# Side-chain changes in a minibinder against a fatty acid-binding protein-like target

The target was the 14 kDa fatty acid-binding protein-like protein of Saccoglossus kowalevskii: MSILQLMIGKWKHDRDSDDDDLIEVLMQGMGLPLAVARITACSSPVINISQNGDVYCIQFDIEKQSFVATFKIGQPFDEMTNPMGKKRKSLTYIDDEGRLVMKAVDPKDTFISIWNVQGDELTTTLVDDDEKAVRYYHRV

The starting design was a 63-residue minibinder: MSEGEILIKAAIDYLNKIIKDDSESEEYKENAANFIEKLKEYGKNKDYKSAEIDVRIVFFFIQ

In silico complex, binder last:
Amino acid sequence: MSILQLMIGKWKHDRDSDDDDLIEVLMQGMGLPLAVARITACSSPVINISQNGDVYCIQFDIEKQSFVATFKIGQPFDEMTNPMGKKRKSLTYIDDEGRLVMKAVDPKDTFISIWNVQGDELTTTLVDDDEKAVRYYHRV
Amino acid sequence: MSEGEILIKAAIDYLNKIIKDDSESEEYKENAANFIEKLKEYGKNKDYKSAEIDVRIVFFFIQ
């Protein structure tokens, strides 16, 4: 079963690998000041991943707000990076380890997320250069 | 300064950078300006819990 098929479903935030690492990757990768990154790192999203044909949809629910990424593997798309309407041109691919990578088309934007599933655990690994943090979700 | 005041100041400073960036869309700048006004109201009323909730929502990214 492909990683994409395993990702389909609903996932609830469980824990993070290290709160300070998450804060640092948000500061560096998204340009957030410390006080803002600390609050953002406290988010506990619910993720709903679905598929219609070759189109994938990842919906994040935070508090009472929903955010959606819709894409085809390997095809550039406009990713909304915050709910005020900031967008970046992104693409997805499957890496040599069978994980889903989401990254910017612009090589100057070094922020990457790596999505993986093992059993009933979804991980999002957030990476920017030398900063790295893992968010853990369980299937619900 | 309290932690709430620090948060509001930091968020407003960041949002002002968006407004001053000529490469950003008018929609993004307008939304940033509207959020600055909400944060100022939260600061005036010392409603730091609302500020935290809204900052968590507004600065969340989908990755």

The site comprised a largely nonpolar helical stretch of the target (M30 to I39), strands bearing F60, I62 and F67, and a loop around M84. The binder presented three helices and a short C-terminal tail. All structures and binding outcomes here are computed predictions, not experimental measurements.

## Round 1: A11F/Q63D

The A11F/Q63D variant was predicted to bind far less avidly than the starting design, which remained the current lead. In helix 1, A11 had only grazed target V36, while the terminal Q63 rested on target F111. The variant could not be placed reliably, so crowding by phenylalanine or a poorly tolerated charge were only possibilities.

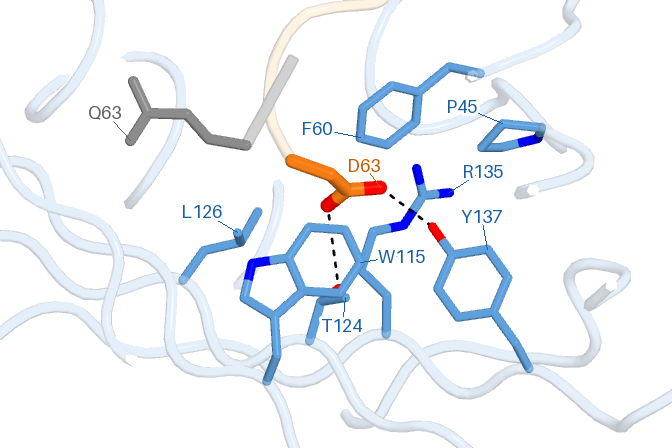
Q63D near target F60, L126 and R135, with the old side chain gray, the new one orange and target residues blue. Dashes in these pictures mark polar contacts in a single prediction; the text follows the consensus of the predictions, so the two can differ.

## Round 2: L7P/I62T

L7P/I62T was probably indistinguishable from the current lead in modelled binding and was not retained. Proline in helix 1 kept leucine's contact with target I39 but lost A35 and V36. In the tail, threonine still touched target F60 and added a hydrogen bond to E79, perhaps compensating.

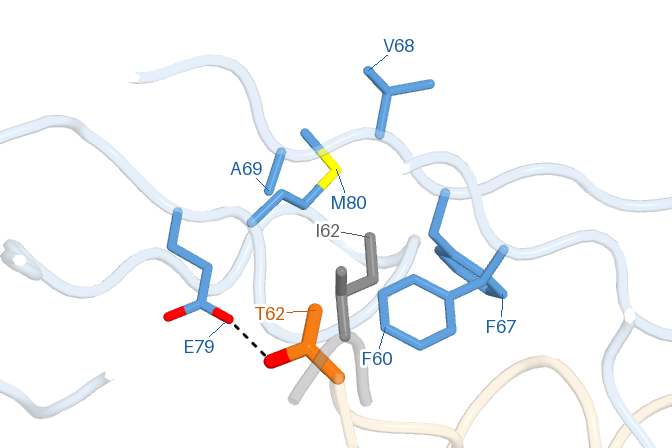
I62T beside target F60, F67 and E79.

## Round 3: L7F/Y14D

Judged against the current lead, L7F/Y14D greatly diminished predicted binding. In helix 1, F7 lost target V36, and D14 kept P33 but lost L32. The whole binder shifted. Trading an aromatic ring for a short, charged group plausibly suited this nonpolar patch poorly.

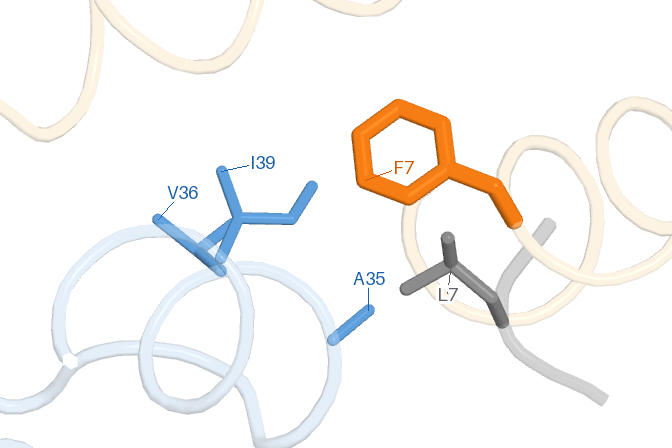
L7F beside target A35, V36 and I39.

## Round 4: E24I/I62V

The E24I/I62V variant was expected to bind about as well as the current lead, which stood. Loop residue 24 still touched target K86 without its salt bridge, and valine lost isoleucine's contact with target F60. Neither interaction appeared essential.

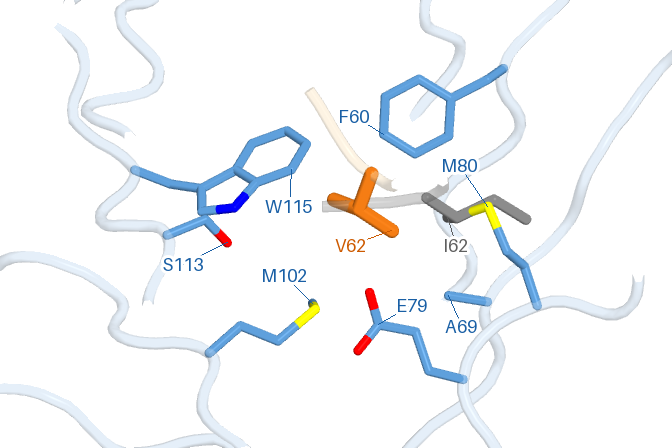
I62V near target F60, E79 and M102.

## Round 5: V55I/R56W/F60W/I62F

V55I/R56W/F60W/I62F was modelled as far looser than the current lead. In helix 3, I55 barely reached target I39, and W56 exchanged the salt bridge to target E63 for contacts with I39, T40 and I62. In the tail, W60 kept the same partners, while F62 moved from target F60 to M30, R88 and F111. Added bulk or the lost charge pair could have been responsible.

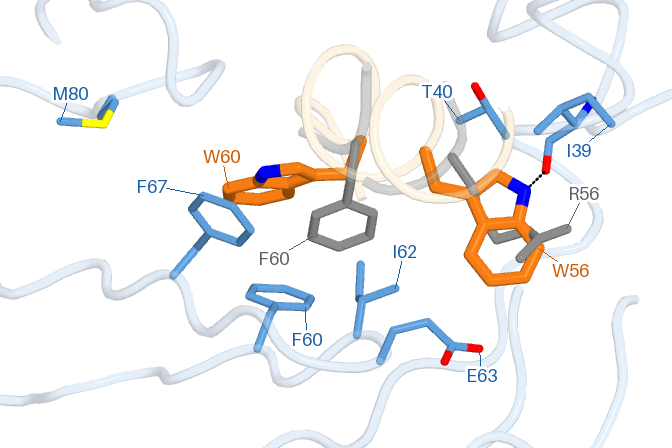
F60W and R56W among target I39, F60, I62, E63 and F67.

## Round 6: Y14I/Y28Q/N31V/I57Y

Against the current lead, Y14I/Y28Q/N31V/I57Y sharply reduced predicted binding. Y14 had covered target L32 and P33, and I57 in helix 3 had met target E63 and Q65. From helix 2, Y28 and N31 had hydrogen-bonded to target N82 and the M84 backbone, respectively. No dependable pose emerged to separate these changes.

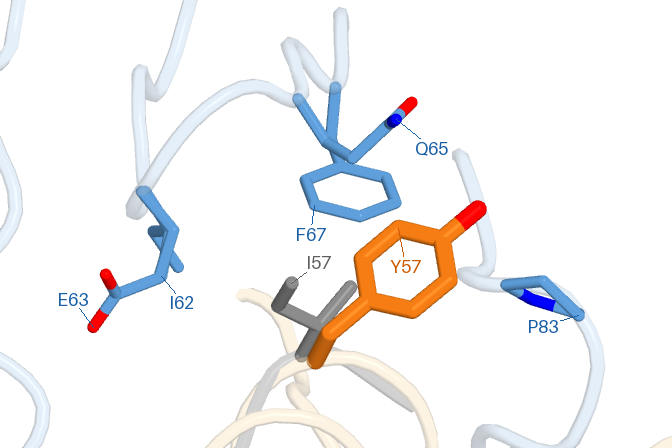
I57Y near target E63, Q65 and P83.

## Round 7: V58F/F61Y

The V58F/F61Y variant was predicted to bind more avidly and became the current lead. In helix 3, the larger F58 still met target M84, while binder L15 and Y28 lost it. Y61 in the tail kept target M30 but lost T81, and binder Q63 gained a hydrogen bond to target S43. An aromatic ring may have covered the methionine better, although neither change was tested alone.

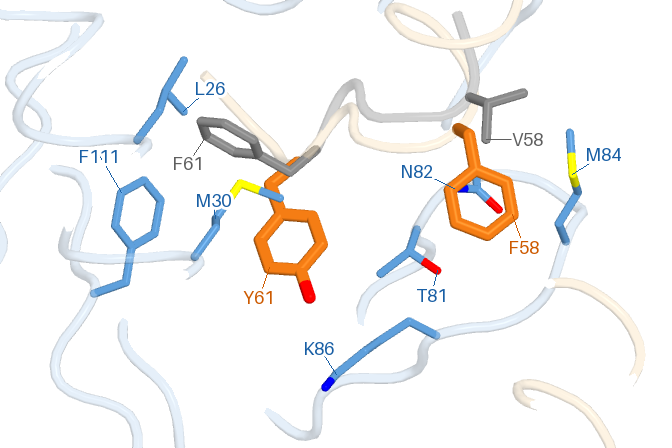
F61Y and V58F among target M30, T81 and M84.

## Round 8: I19L/D22E/E30K/I62A

I19L/D22E/E30K/I62A was probably tighter than the current lead, by prediction, and replaced it with all four changes carried forward. Positions 19 (helix 1), 22 (loop) and 30 (helix 2) made no sustained target contact before or after. A62 kept target F60, exchanged E79, M102 and W115 for F67 and T81, and formed a backbone-to-backbone hydrogen bond with T81. The small side chain may have let the tail settle closer, though the other changes could have contributed indirectly.

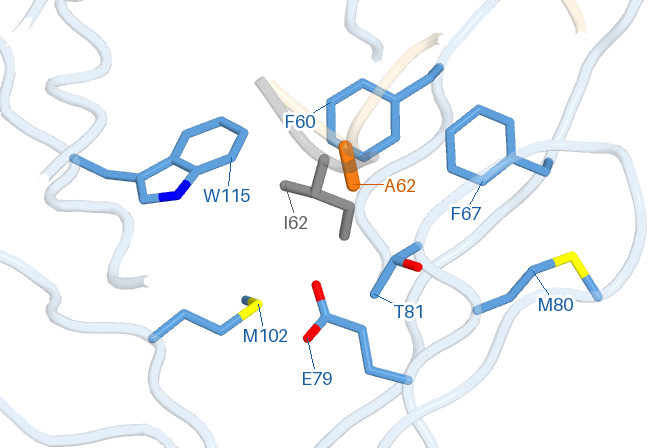
I62A among target F60, F67 and T81.

## Round 9: A10G/F59Y

Relative to the current lead, A10G/F59Y greatly weakened computed binding. Glycine in helix 1 all but lost alanine's contact with target P33 and may have loosened the helix. Y59 in helix 3 kept target L32 and V36 but lost T40, its hydroxyl perhaps ill-suited to nonpolar surroundings.

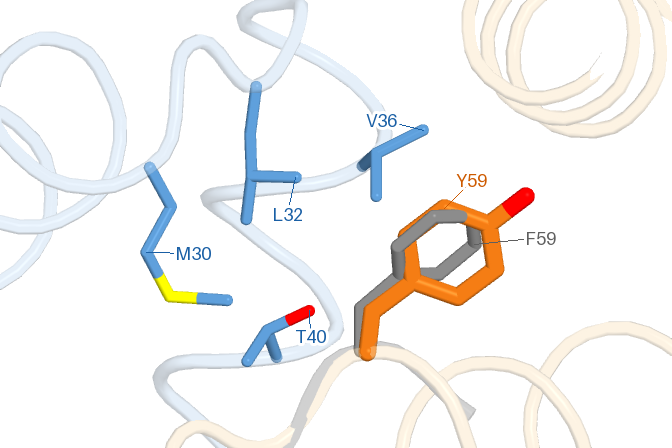
F59Y beside target L32, V36 and T40.

## Round 10: E27N/R56N

The E27N/R56N variant was expected to bind far less avidly than the current lead and had no trustworthy pose. E27 in helix 2 had merely brushed target G85, whereas R56 had lain along target I39, C42 and S43 and paired with E63. Asparagine lacks arginine's reach and charge, making R56N the likelier cause.

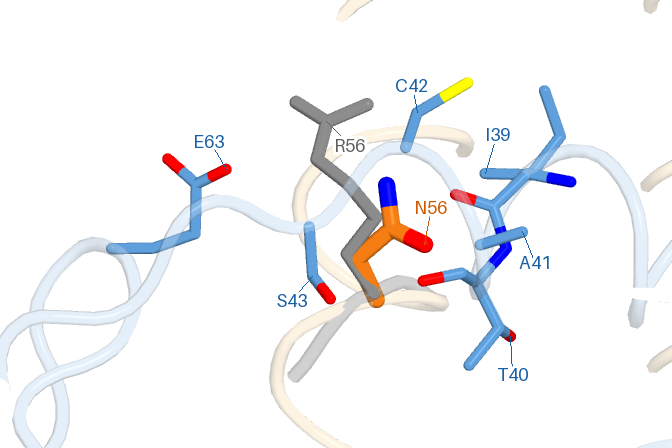
R56N near target I39, S43 and E63, with the variant laid onto the earlier design's pose.

## Round 11: L7M/R56K/F59W/F60H

L7M/R56K/F59W/F60H was modelled as looser than the current lead. K56 preserved the salt bridge to target E63, but M7 lost target V36, and W59 traded target T40 for M30. H60 lost target S43 and P45 and set a more polar ring against the target's hydrophobic strand residues, a possible cost.

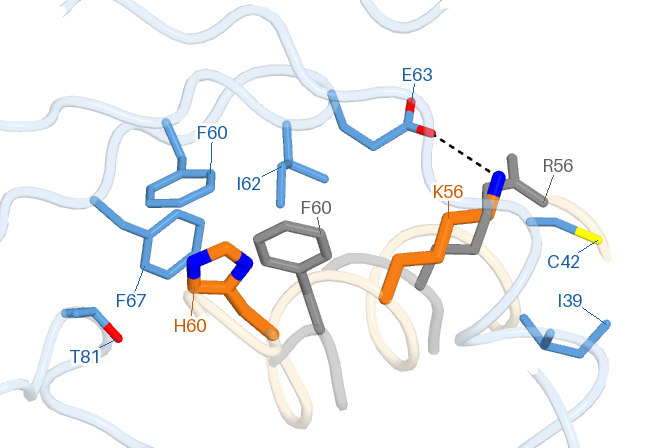
F60H and R56K among target F60, I62, E63 and F67.

## Round 12: A10M/Y61L

Judged against the current lead, A10M/Y61L left predicted binding about the same and was not adopted. M10 added target A35 to P33. L61 kept target M30 and F111 and gained L26, but lost T81 and a hydrogen bond to R88. Nonpolar contact may have offset the lost bond.

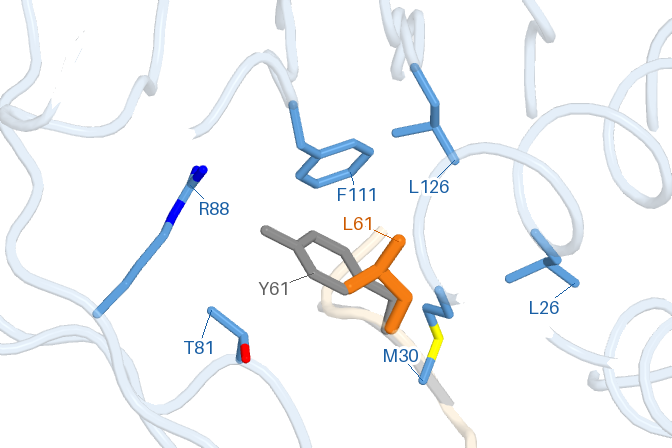
Y61L among target L26, M30, R88 and F111.

## Round 13: S25G/I53L

The S25G/I53L variant was predicted to bind less avidly than the current lead. Loop residue 25 lost a marginal contact with target G85, and residue 53 in helix 3 still met target E63. Binder R56 and F59 lost target I39 and T40, respectively, but the contacts offered no clear cause.

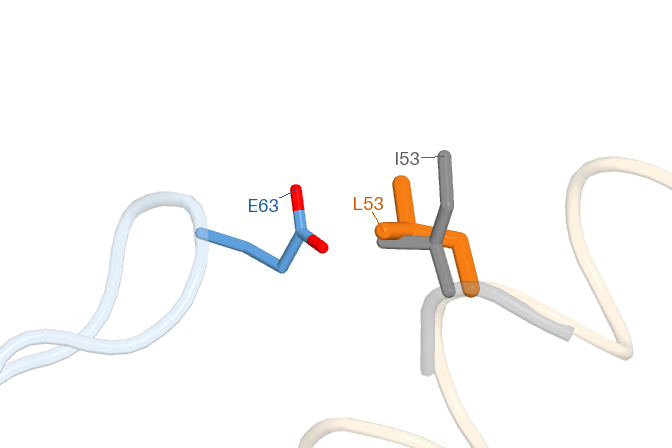
I53L beside target E63.

## Round 14: Y14F/Q63I

Y14F/Q63I was probably looser than the current lead in the model. F14 kept target L32 and P33 but lost G31 and, lacking a hydroxyl, the hydrogen bond to the M30 backbone. I63 left target T124 and L126 and only skimmed F60 and F111. Either loss could have mattered.

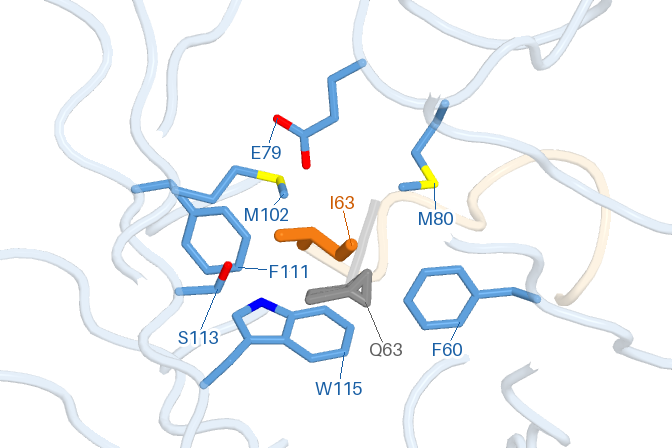
Q63I near target F60 and F111, with the old binder laid onto the new pose.

## Round 15: E24H/I57V/F60L/Y61I

Compared with the current lead, E24H/I57V/F60L/Y61I greatly diminished expected binding. H24 lost the salt bridge to target K86, V57 exchanged target P83 for F67, and I61 lost the hydrogen bond to target R88. L60 retained only target I62 and F67. Because similar losses at positions 24 and 61 had been tolerated earlier, removing the ring at 60 was the stronger suspect.

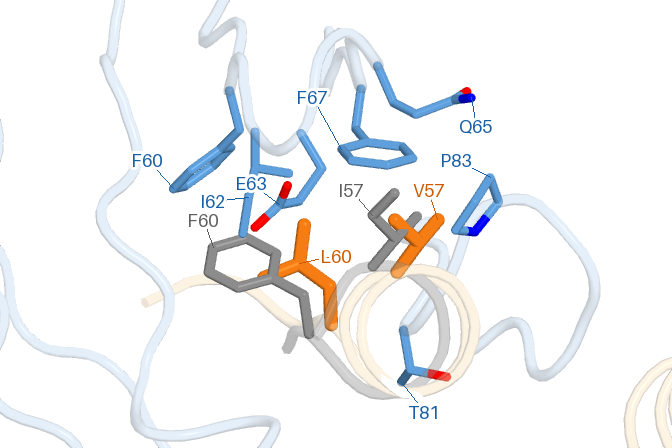
F60L and I57V among target F60, I62, F67 and P83.

## Round 16: E52D/A62M

The E52D/A62M variant was predicted to bind less avidly than the current lead. The shorter D52 in helix 3 scarcely reached target I39. M62 lost alanine's close contacts and its backbone hydrogen bond to target T81, consistent with limited room there.

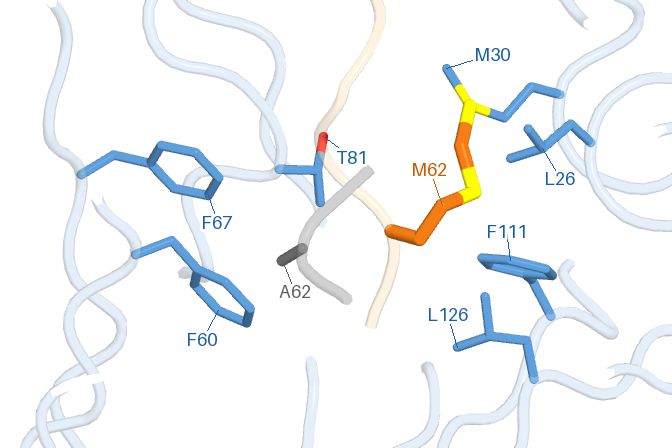
A62M near target F60, F67 and T81.

## The resulting design

The best design came from round 8 and combined I19L/D22E/E30K/V58F/F61Y/I62A: MSEGEILIKAAIDYLNKILKDESESEEYKKNAANFIEKLKEYGKNKDYKSAEIDVRIFFFYAQ

Its interface was modelled with confidence, and it was predicted to bind better than the start.

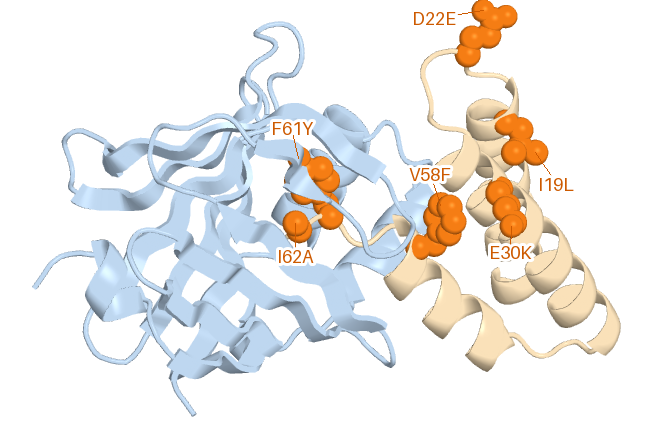
The final complex, with the target pale blue, the binder pale orange and side chains differing from the start as orange spheres.

## What the target favored

The predictions favored a hydrophobic interface carried by helix 3 and the tail: binder F58 against target M84, F59 against L32, V36 and T40, and F60 against F60, I62 and F67. Binder position 61 accepted tyrosine or leucine near target M30, and alanine at 62 accompanied backbone pairing with target T81. Around this core, the predictions favored a long, positive side chain at binder 56, such as arginine, facing target E63, and tyrosine at 14 bonding to the target M30 backbone. Binder positions 7 and 24 appeared more forgiving.

Changes to avoid, on the same evidence, were removing the charge at 56 or the tyrosine at 14, replacing phenylalanine at 59 or 60, and placing a bulky residue at 62. Because every round combined changes, these single-position preferences remained inferences.